User: What chemical problem does this site on a bactofilin family protein from Massilicoli timonensis pose for a 65-residue minibinder?

The target sequence is: MDSMMNETANNKTIIARKCKIVGEISANDDLLVYGEVKGNVNCVNDMVVGGSVEGDVEARELRVHGKAENNGKAGAIYGQVAVANCIVNGKIEGDCHIEGDMIVGSTADLIGEINAGSIEIQKGAALKGSLNINNQG

The starting binder is: GSQEVKHKDATVTLFEDGKLEIEGGFDELMAELVRRLTEAKSHAEQVKIVEEYAKIVAEVEKANN

Folding the sequences together gives this model.
Amino acid sequence: MDSMMNETANNKTIIARKCKIVGEISANDDLLVYGEVKGNVNCVNDMVVGGSVEGDVEARELRVHGKAENNGKAGAIYGQVAVANCIVNGKIEGDCHIEGDMIVGSTADLIGEINAGSIEIQKGAALKGSLNINNQG
Amino acid sequence: GSQEVKHKDATVTLFEDGKLEIEGGFDELMAELVRRLTEAKSHAEQVKIVEEYAKIVAEVEKANN
């Protein structure tokens, strides 16, 4: 054993589709939520939501899956979101605080106030709320 | 006062303080409007963009009738 395959990969915590969690989640690596979470989630790194989170979410990068990405079921967050960057193809109902870039995908459904450094809205997206973009030139 | 652009079921409202309110399903035209408005560096620029898109929407809706 003189050489190992050199791959740079984050460890992942996966909350599987049939898993239901009530309580606070703290993850120090990537977190993939395909089940149901009722409680706040603090992820130090990248987070994917294909199931549901009923609570506030903090992460570095956030992706919320749409139906096409997730076997016909869109991911959803019901609560406040505070992340560095965000790509949304599912639902967020709550206020969003994005330090940098937000991409609102074609199947997204956003309700609430959006605060971001920049925003891109793709054709097909549904939005309802106010938009505060604070871009430092 | 406020200015708005409405096209199909999408509405974008620009307020005098530069705040944007948005509602509805967005096509390419209305999504580009929002992108332009959020990239603008002044209210005067935002007003010009709103006026430009109001004309474009009027032409598109006239062509569809």
């Amino acid at each position: 054993m003189d050489s190992m395959m050199n791959e740079t990969a984050n460890n992942k915590t996966i909350i599987a589709r049939k898993c239901k969690i009530v309580g606070e989640i703290s993850a120090n690596d990537d977190l993939l939520v395909y089940g149901e979470v009722k409680g706040n989630v603090n992820c130090v790194n990248d987070m994917v939501v294909g199931g549901s989170v009923e609570g506030d979410v903090e992460a570095r990068e956030l992706r919320v899956h749409g139906k096409a990405e997730n076997n016909g079921k869109a991911g959803a967050i019901y609560g406040q979101v505070a992340v560095a960057n965000c790509i949304v193809n599912g639902k967020i109902e709550g206020d969003c605080h994005i330090e940098g870039d937000m991409i609102v995908g074609s199947t997204a459904d956003l309700i609430g106030e959006i605060n971001a450094g920049s925003i891109e809205i793709q054709k097909g997206a549904a939005l309802k709320g106010s938009l505060n973009i604070n871009n430092q030139g | 006062g406020s200015q708005e652009v409405k096209h199909k079921d999408a509405t974008v409202t620009l307020f005098e303080d530069g705040k944007l309110e948005i509602e509805g399903g967005f096509d390419e035209l209305m999504a580009e409007l929002v992108r332009r408005l959020t990239e603008a560096k002044s209210h005067a620029e935002q007003v010009k963009i709103v006026e430009e898109y109001a004309k474009i929407v009027a032409e598109v809706e006239k062509a569809n009738n």

Reply: The site is an exposed strand edge, with backbone groups available for hydrogen bonding and greasy side chains interspersed with lysines. A partner must reconcile backbone geometry, nonpolar fit and charge. The starting binder pairs its residues 20 to 26 with target residues 124 to 131 and lays its first helix against target Ile119, Ile121, Lys123 and Ile133. All structures and effects here come from computation, not experiment.

User: Say what Leu20Gln and Ile22Thr together do to the interaction with the target.

Reply: They are predicted to loosen it greatly, leaving no reliable bound arrangement. In the parent sequence, meaning the best design so far, binder Leu20 rests on target Leu131, and Ile22 on Leu127 and Leu131. Polar replacements probably suit this greasy patch poorly, though neither edit can be blamed individually.

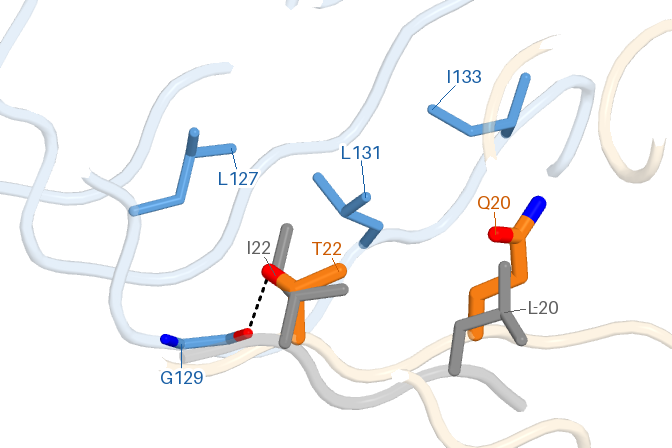
Leu20Gln and Ile22Thr beside target Leu127, Gly129, Leu131 and Ile133, with old side chains gray, new ones orange and target residues blue. These views use one predicted model apiece and draw its polar contacts as dashes; the discussion ignores those that don't recur across predictions.

User: Should I expect Asp27Ala to leave binding intact, or change it?

Reply: Expect a large change for the worse, with no trustworthy placement of the binder. Its Asp27, just before the first helix, only grazes target Lys123, so the contacts don't explain this. The aspartate might stabilize the start of that helix.

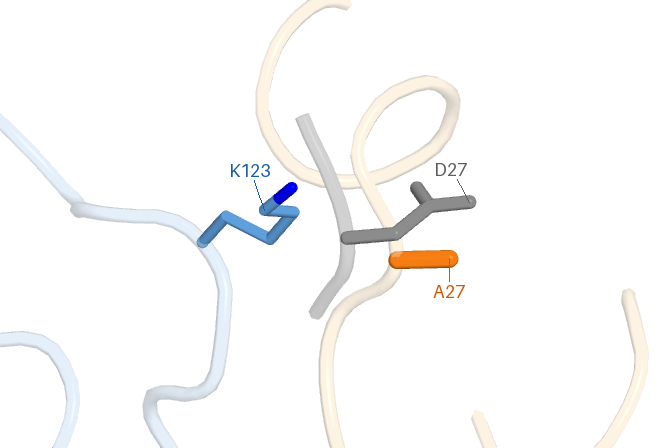
Asp27Ala shown with target Lys123.

User: Is my colleague correct that Glu28Asp binds more poorly than the parent sequence?

Reply: No, predicted binding is comparable. Either acid on the binder's first helix lies against target Lys123, so a shorter reach seems tolerable with the charge preserved. Glu28 stays.

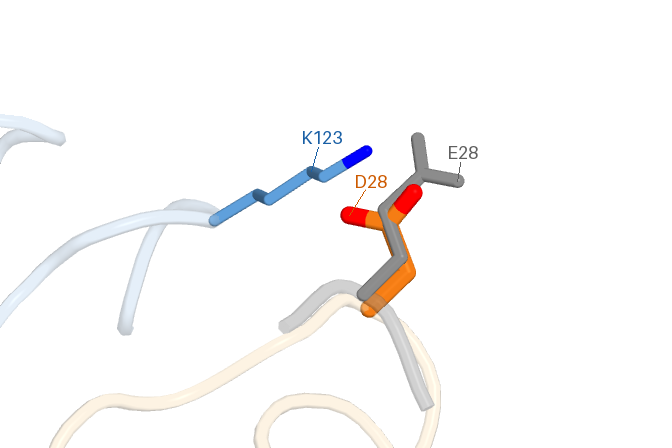
Glu28Asp shown with target Lys123.

User: Imagine a design differing from the parent sequence only by Glu21Thr. How would its affinity compare?

Reply: Its predicted affinity is lower, and its position on the target is uncertain. Binder Glu21, in the pairing strand, lies against target Ser130. Threonine generally suits strands, but may be too short to replace that contact.

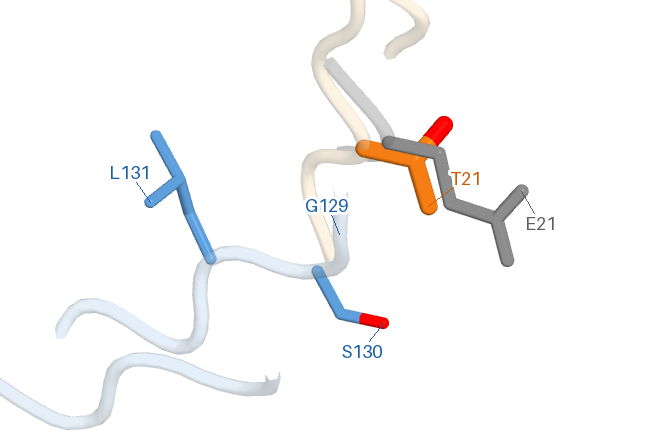
Glu21Thr beside target Gly129, Ser130 and Leu131.

User: Does Ala31Val strengthen binding?

Reply: Yes, in the prediction, and it joins the parent sequence. This binder helix position touches target Ile121 before and after, and valine plausibly fills the space better. Binder Glu28 also gains a salt bridge to target Lys123, although Leu20 loses its side-chain contact with target Leu131, and Phe26 with Ile121.

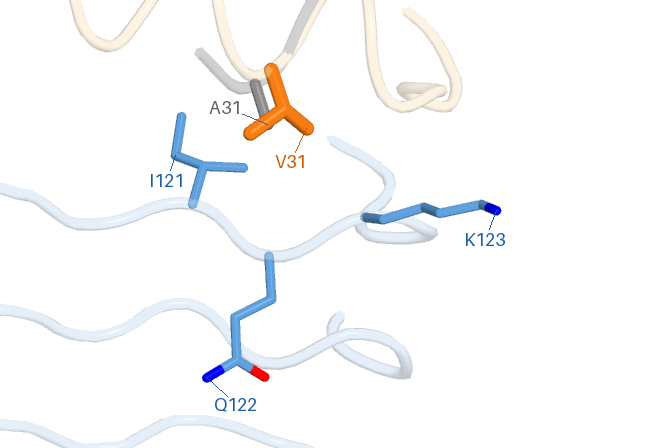
Ala31Val beside target Ile121, Gln122 and Lys123.

User: Say what Ile22Phe does to the interaction.

Reply: It loosens the modelled interaction. Like isoleucine, the binder's phenylalanine touches target Leu127 and Leu131 and keeps the backbone hydrogen bond to Gly129. The contacts don't explain the decline, but a broad ring may fit less comfortably between the leucines.

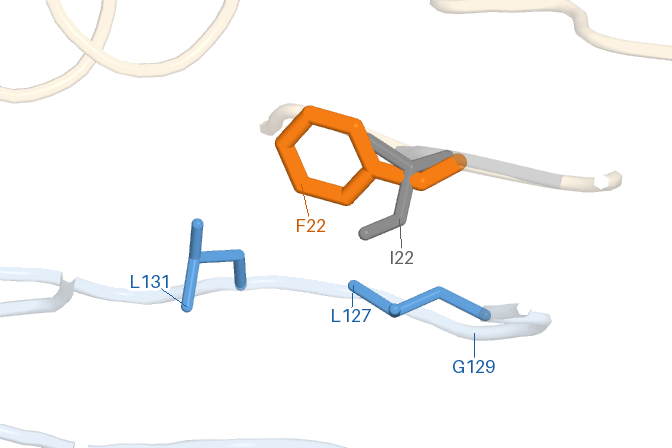
Ile22Phe beside target Leu127, Gly129 and Leu131.

User: Should I expect Leu20Tyr to preserve binding or alter it?

Reply: Expect it to become much worse, with no dependable complex emerging. Binder Leu20 sits at one end of the strand pairing, its backbone hydrogen-bonded to target Leu131. A bulky ring with a polar tip may be hard to accommodate without disturbing that pairing.

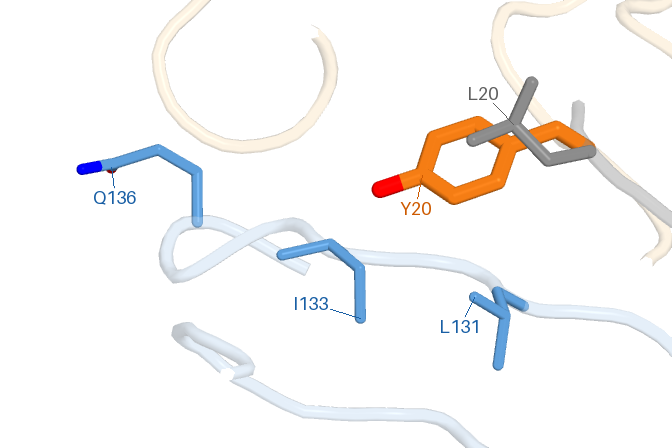
Leu20Tyr beside target Leu131, Ile133 and Gln136.

User: My colleague thinks Glu23Asp binds more poorly than the parent sequence. What is your opinion?

Reply: It is predicted to bind more strongly, and is carried forward. Both acids lie against target Lys128, but the shorter one may let the strand settle better. Binder Leu20 regains target Leu131 and Phe26 picks up Ile121 and Ala125, while binder Val34 loses Ile121.

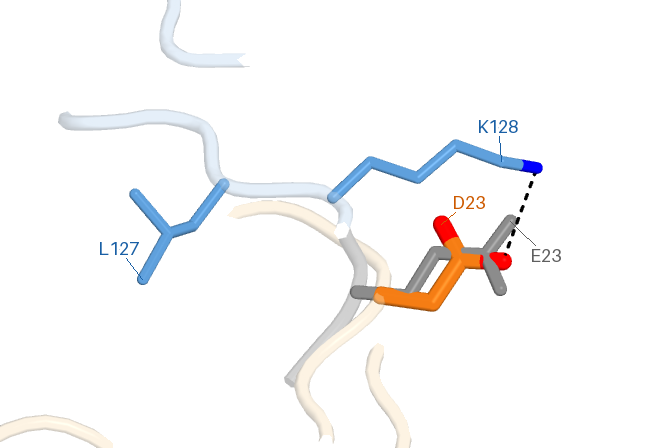
Glu23Asp beside target Leu127 and Lys128.

User: Imagine the parent sequence with only Ile22Asn changed. How would affinity compare?

Reply: Computed affinity is far lower. The binder's asparagine keeps the backbone bond to target Gly129 and still touches Leu127, but loses Leu131. Binder Phe26 also slips off target Ile121 and Ala125, while Val34 regains Ile121. An amide among leucines probably sheds water without finding compensating hydrogen bonds.

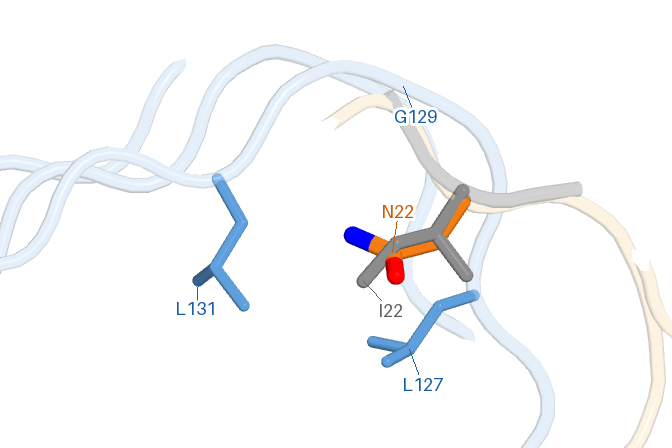
Ile22Asn beside target Leu127, Gly129 and Leu131.

User: Do Glu21Gln and Ile22Val together strengthen binding?

Reply: No, predicted binding stays about the same, and neither is kept. Binder Gln21 hydrogen-bonds to target Ser130 and touches Gly129, while Val22 retains isoleucine's contacts. The binder's helix gains contacts with target Ile119 and Ile121 as its Leu20 and Phe26 lose some. Both replacements look tolerable, though their effects could offset each other.

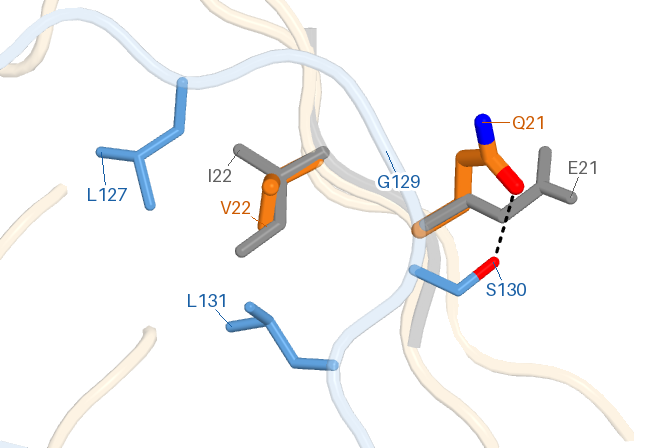
Glu21Gln and Ile22Val beside target Leu127, Gly129, Ser130 and Leu131.

User: Say what Asp23Asn does to the interaction.

Reply: The prediction is a looser interaction. Asparagine still meets target Lys128, but binder Glu21 loses target Ser130 and Phe26 loses Ala125. Since the two side chains are similar in size, negative charge near the lysine probably helps, even without a modelled salt bridge.

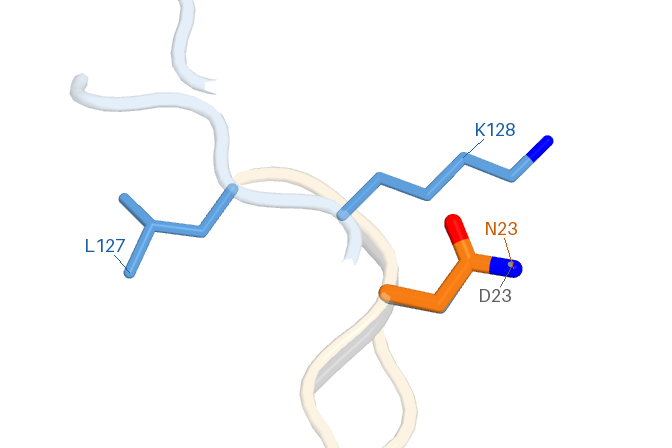
Asp23Asn beside target Leu127 and Lys128.

User: Should I expect Leu20Thr to leave binding intact, or change it?

Reply: Expect a sharp change for the worse. The backbone bond to target Leu131 survives, but the side-chain contact disappears, as does that between binder Phe26 and target Ala125. Taken with the tyrosine result, this suggests that position 20 needs a nonpolar side chain of about leucine's size.

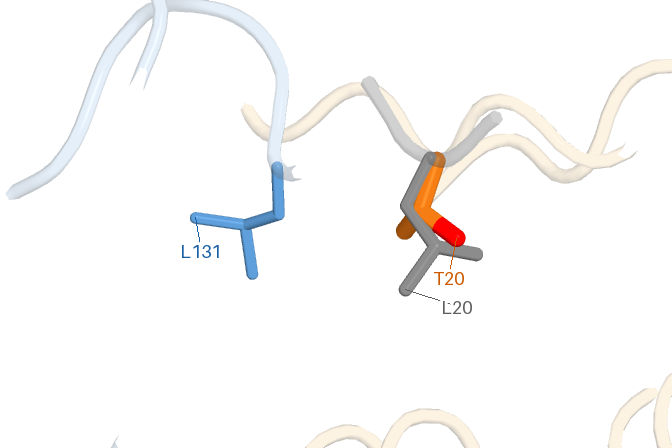
Leu20Thr shown with target Leu131.

User: Is it true, as my colleague thinks, that Gln3Leu binds more poorly than the parent sequence?

Reply: No, computed binding is similar. Neither residue at this position in the binder's first strand makes lasting contact with the target, so the added nonpolar surface has no apparent partner. Gln3 stays.

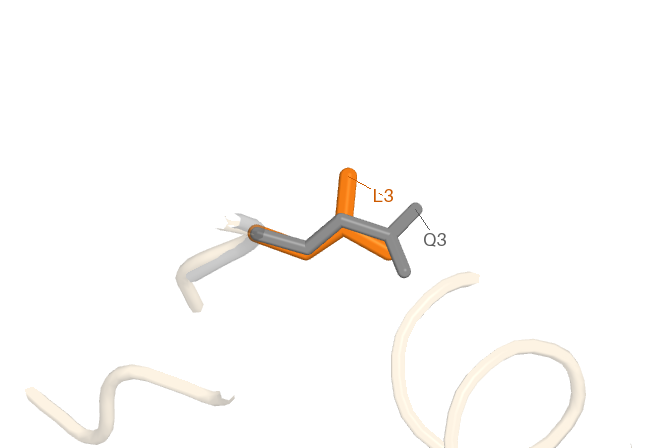
Gln3Leu, with no target residue near enough to draw.

User: Imagine a design carrying both Phe26Leu and Tyr53Phe. How would its affinity compare?

Reply: Its predicted affinity is higher, and both edits enter the parent sequence. Binder Leu26 keeps the backbone bonds to target Gly124 and Ala125 and the contact with Ile121, but gives up the ring's packing against Ala125 and Leu127. Position 53, in the binder's second helix, has no persistent target contact either way. Leucine might fit more easily, or removing the hydroxyl might help the binder's own packing, but neither edit can be credited alone.

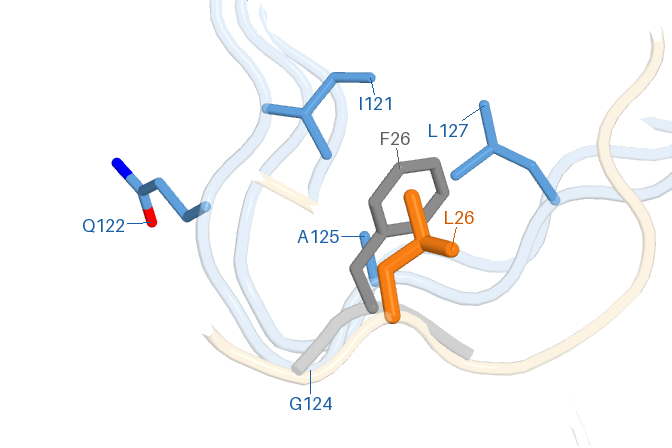
Phe26Leu beside target Ile121, Gln122, Gly124, Ala125 and Leu127.

User: Does Val31Phe strengthen binding?

Reply: No, predicted binding is much weaker, and no convincing docked arrangement remains. Binder Val31 nestles against target Ile121 and Lys123. With valine ahead of both alanine and phenylalanine, the space seems to admit only modest bulk.

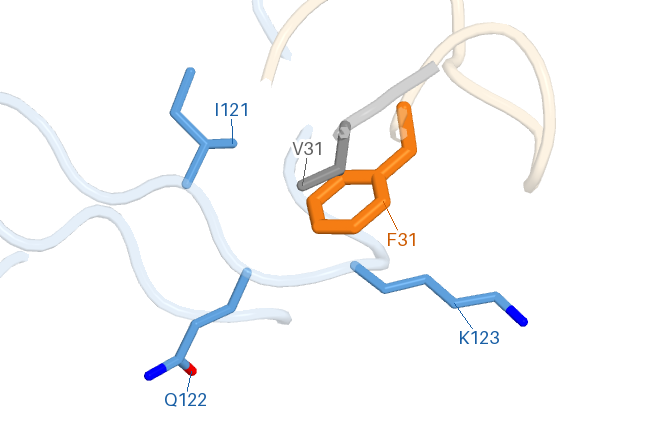
Val31Phe beside target Ile121, Gln122 and Lys123.

User: Say what Gly25Trp does to the interaction.

Reply: Nothing notable; the modelled interaction holds, and Gly25 stays. That binder strand residue merely brushes target Ala125 and Ala126. Tryptophan leans on Ala126, while binder Glu21 loses target Ser130. There appears to be room for a ring, but little to gain.

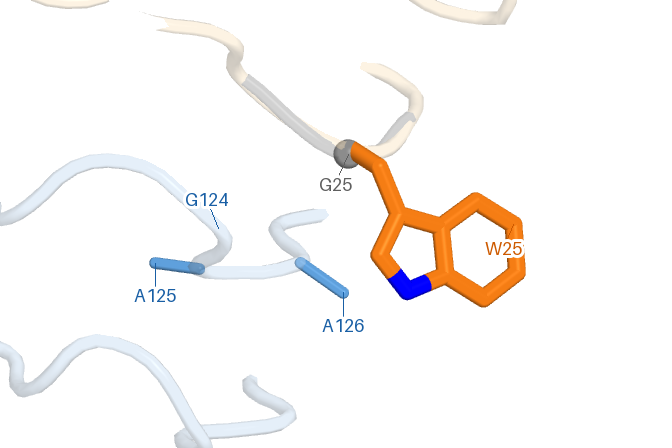
Gly25Trp beside target Gly124, Ala125 and Ala126.

User: Which design comes out best overall?

Reply: The one combining Ala31Val, Glu23Asp, Phe26Leu and Tyr53Phe. Its predicted binding is far better than the starting binder's, and its interface is modelled with confidence.

Its sequence is: GSQEVKHKDATVTLFEDGKLEIDGGLDELMVELVRRLTEAKSHAEQVKIVEEFAKIVAEVEKANN

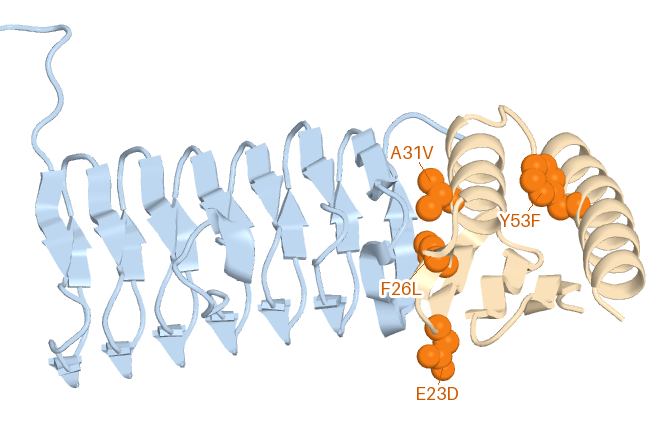
The whole final complex, with the target pale blue, the binder pale orange and side chains that differ from the start as orange spheres.

User: What does this target want from a binder?

Reply: The predictions favor backbone pairing from binder positions 20, 22, 24 and 26 to target Leu131, Gly129, Leu127 and Gly124/Ala125, supported by medium-sized aliphatic side chains. Binder Leu20 and Ile22 cover target Leu131 and Leu127, while Leu26 and Val31 meet Ile121. The support for Leu26 comes only in combination with Phe53.

Around these, they favor aspartate at binder position 23 beside target Lys128, an acid at 28 beside Lys123, and a long polar side chain at 21 beside Ser130. Asp27 is worth preserving despite its slight contact.

They disfavor aromatic rings at binder positions 20, 22 and 31, small polar residues at 20 and 22, threonine at 21, and loss of the charge at 23. Extra nonpolar surface at 3 or 25 brings no predicted benefit.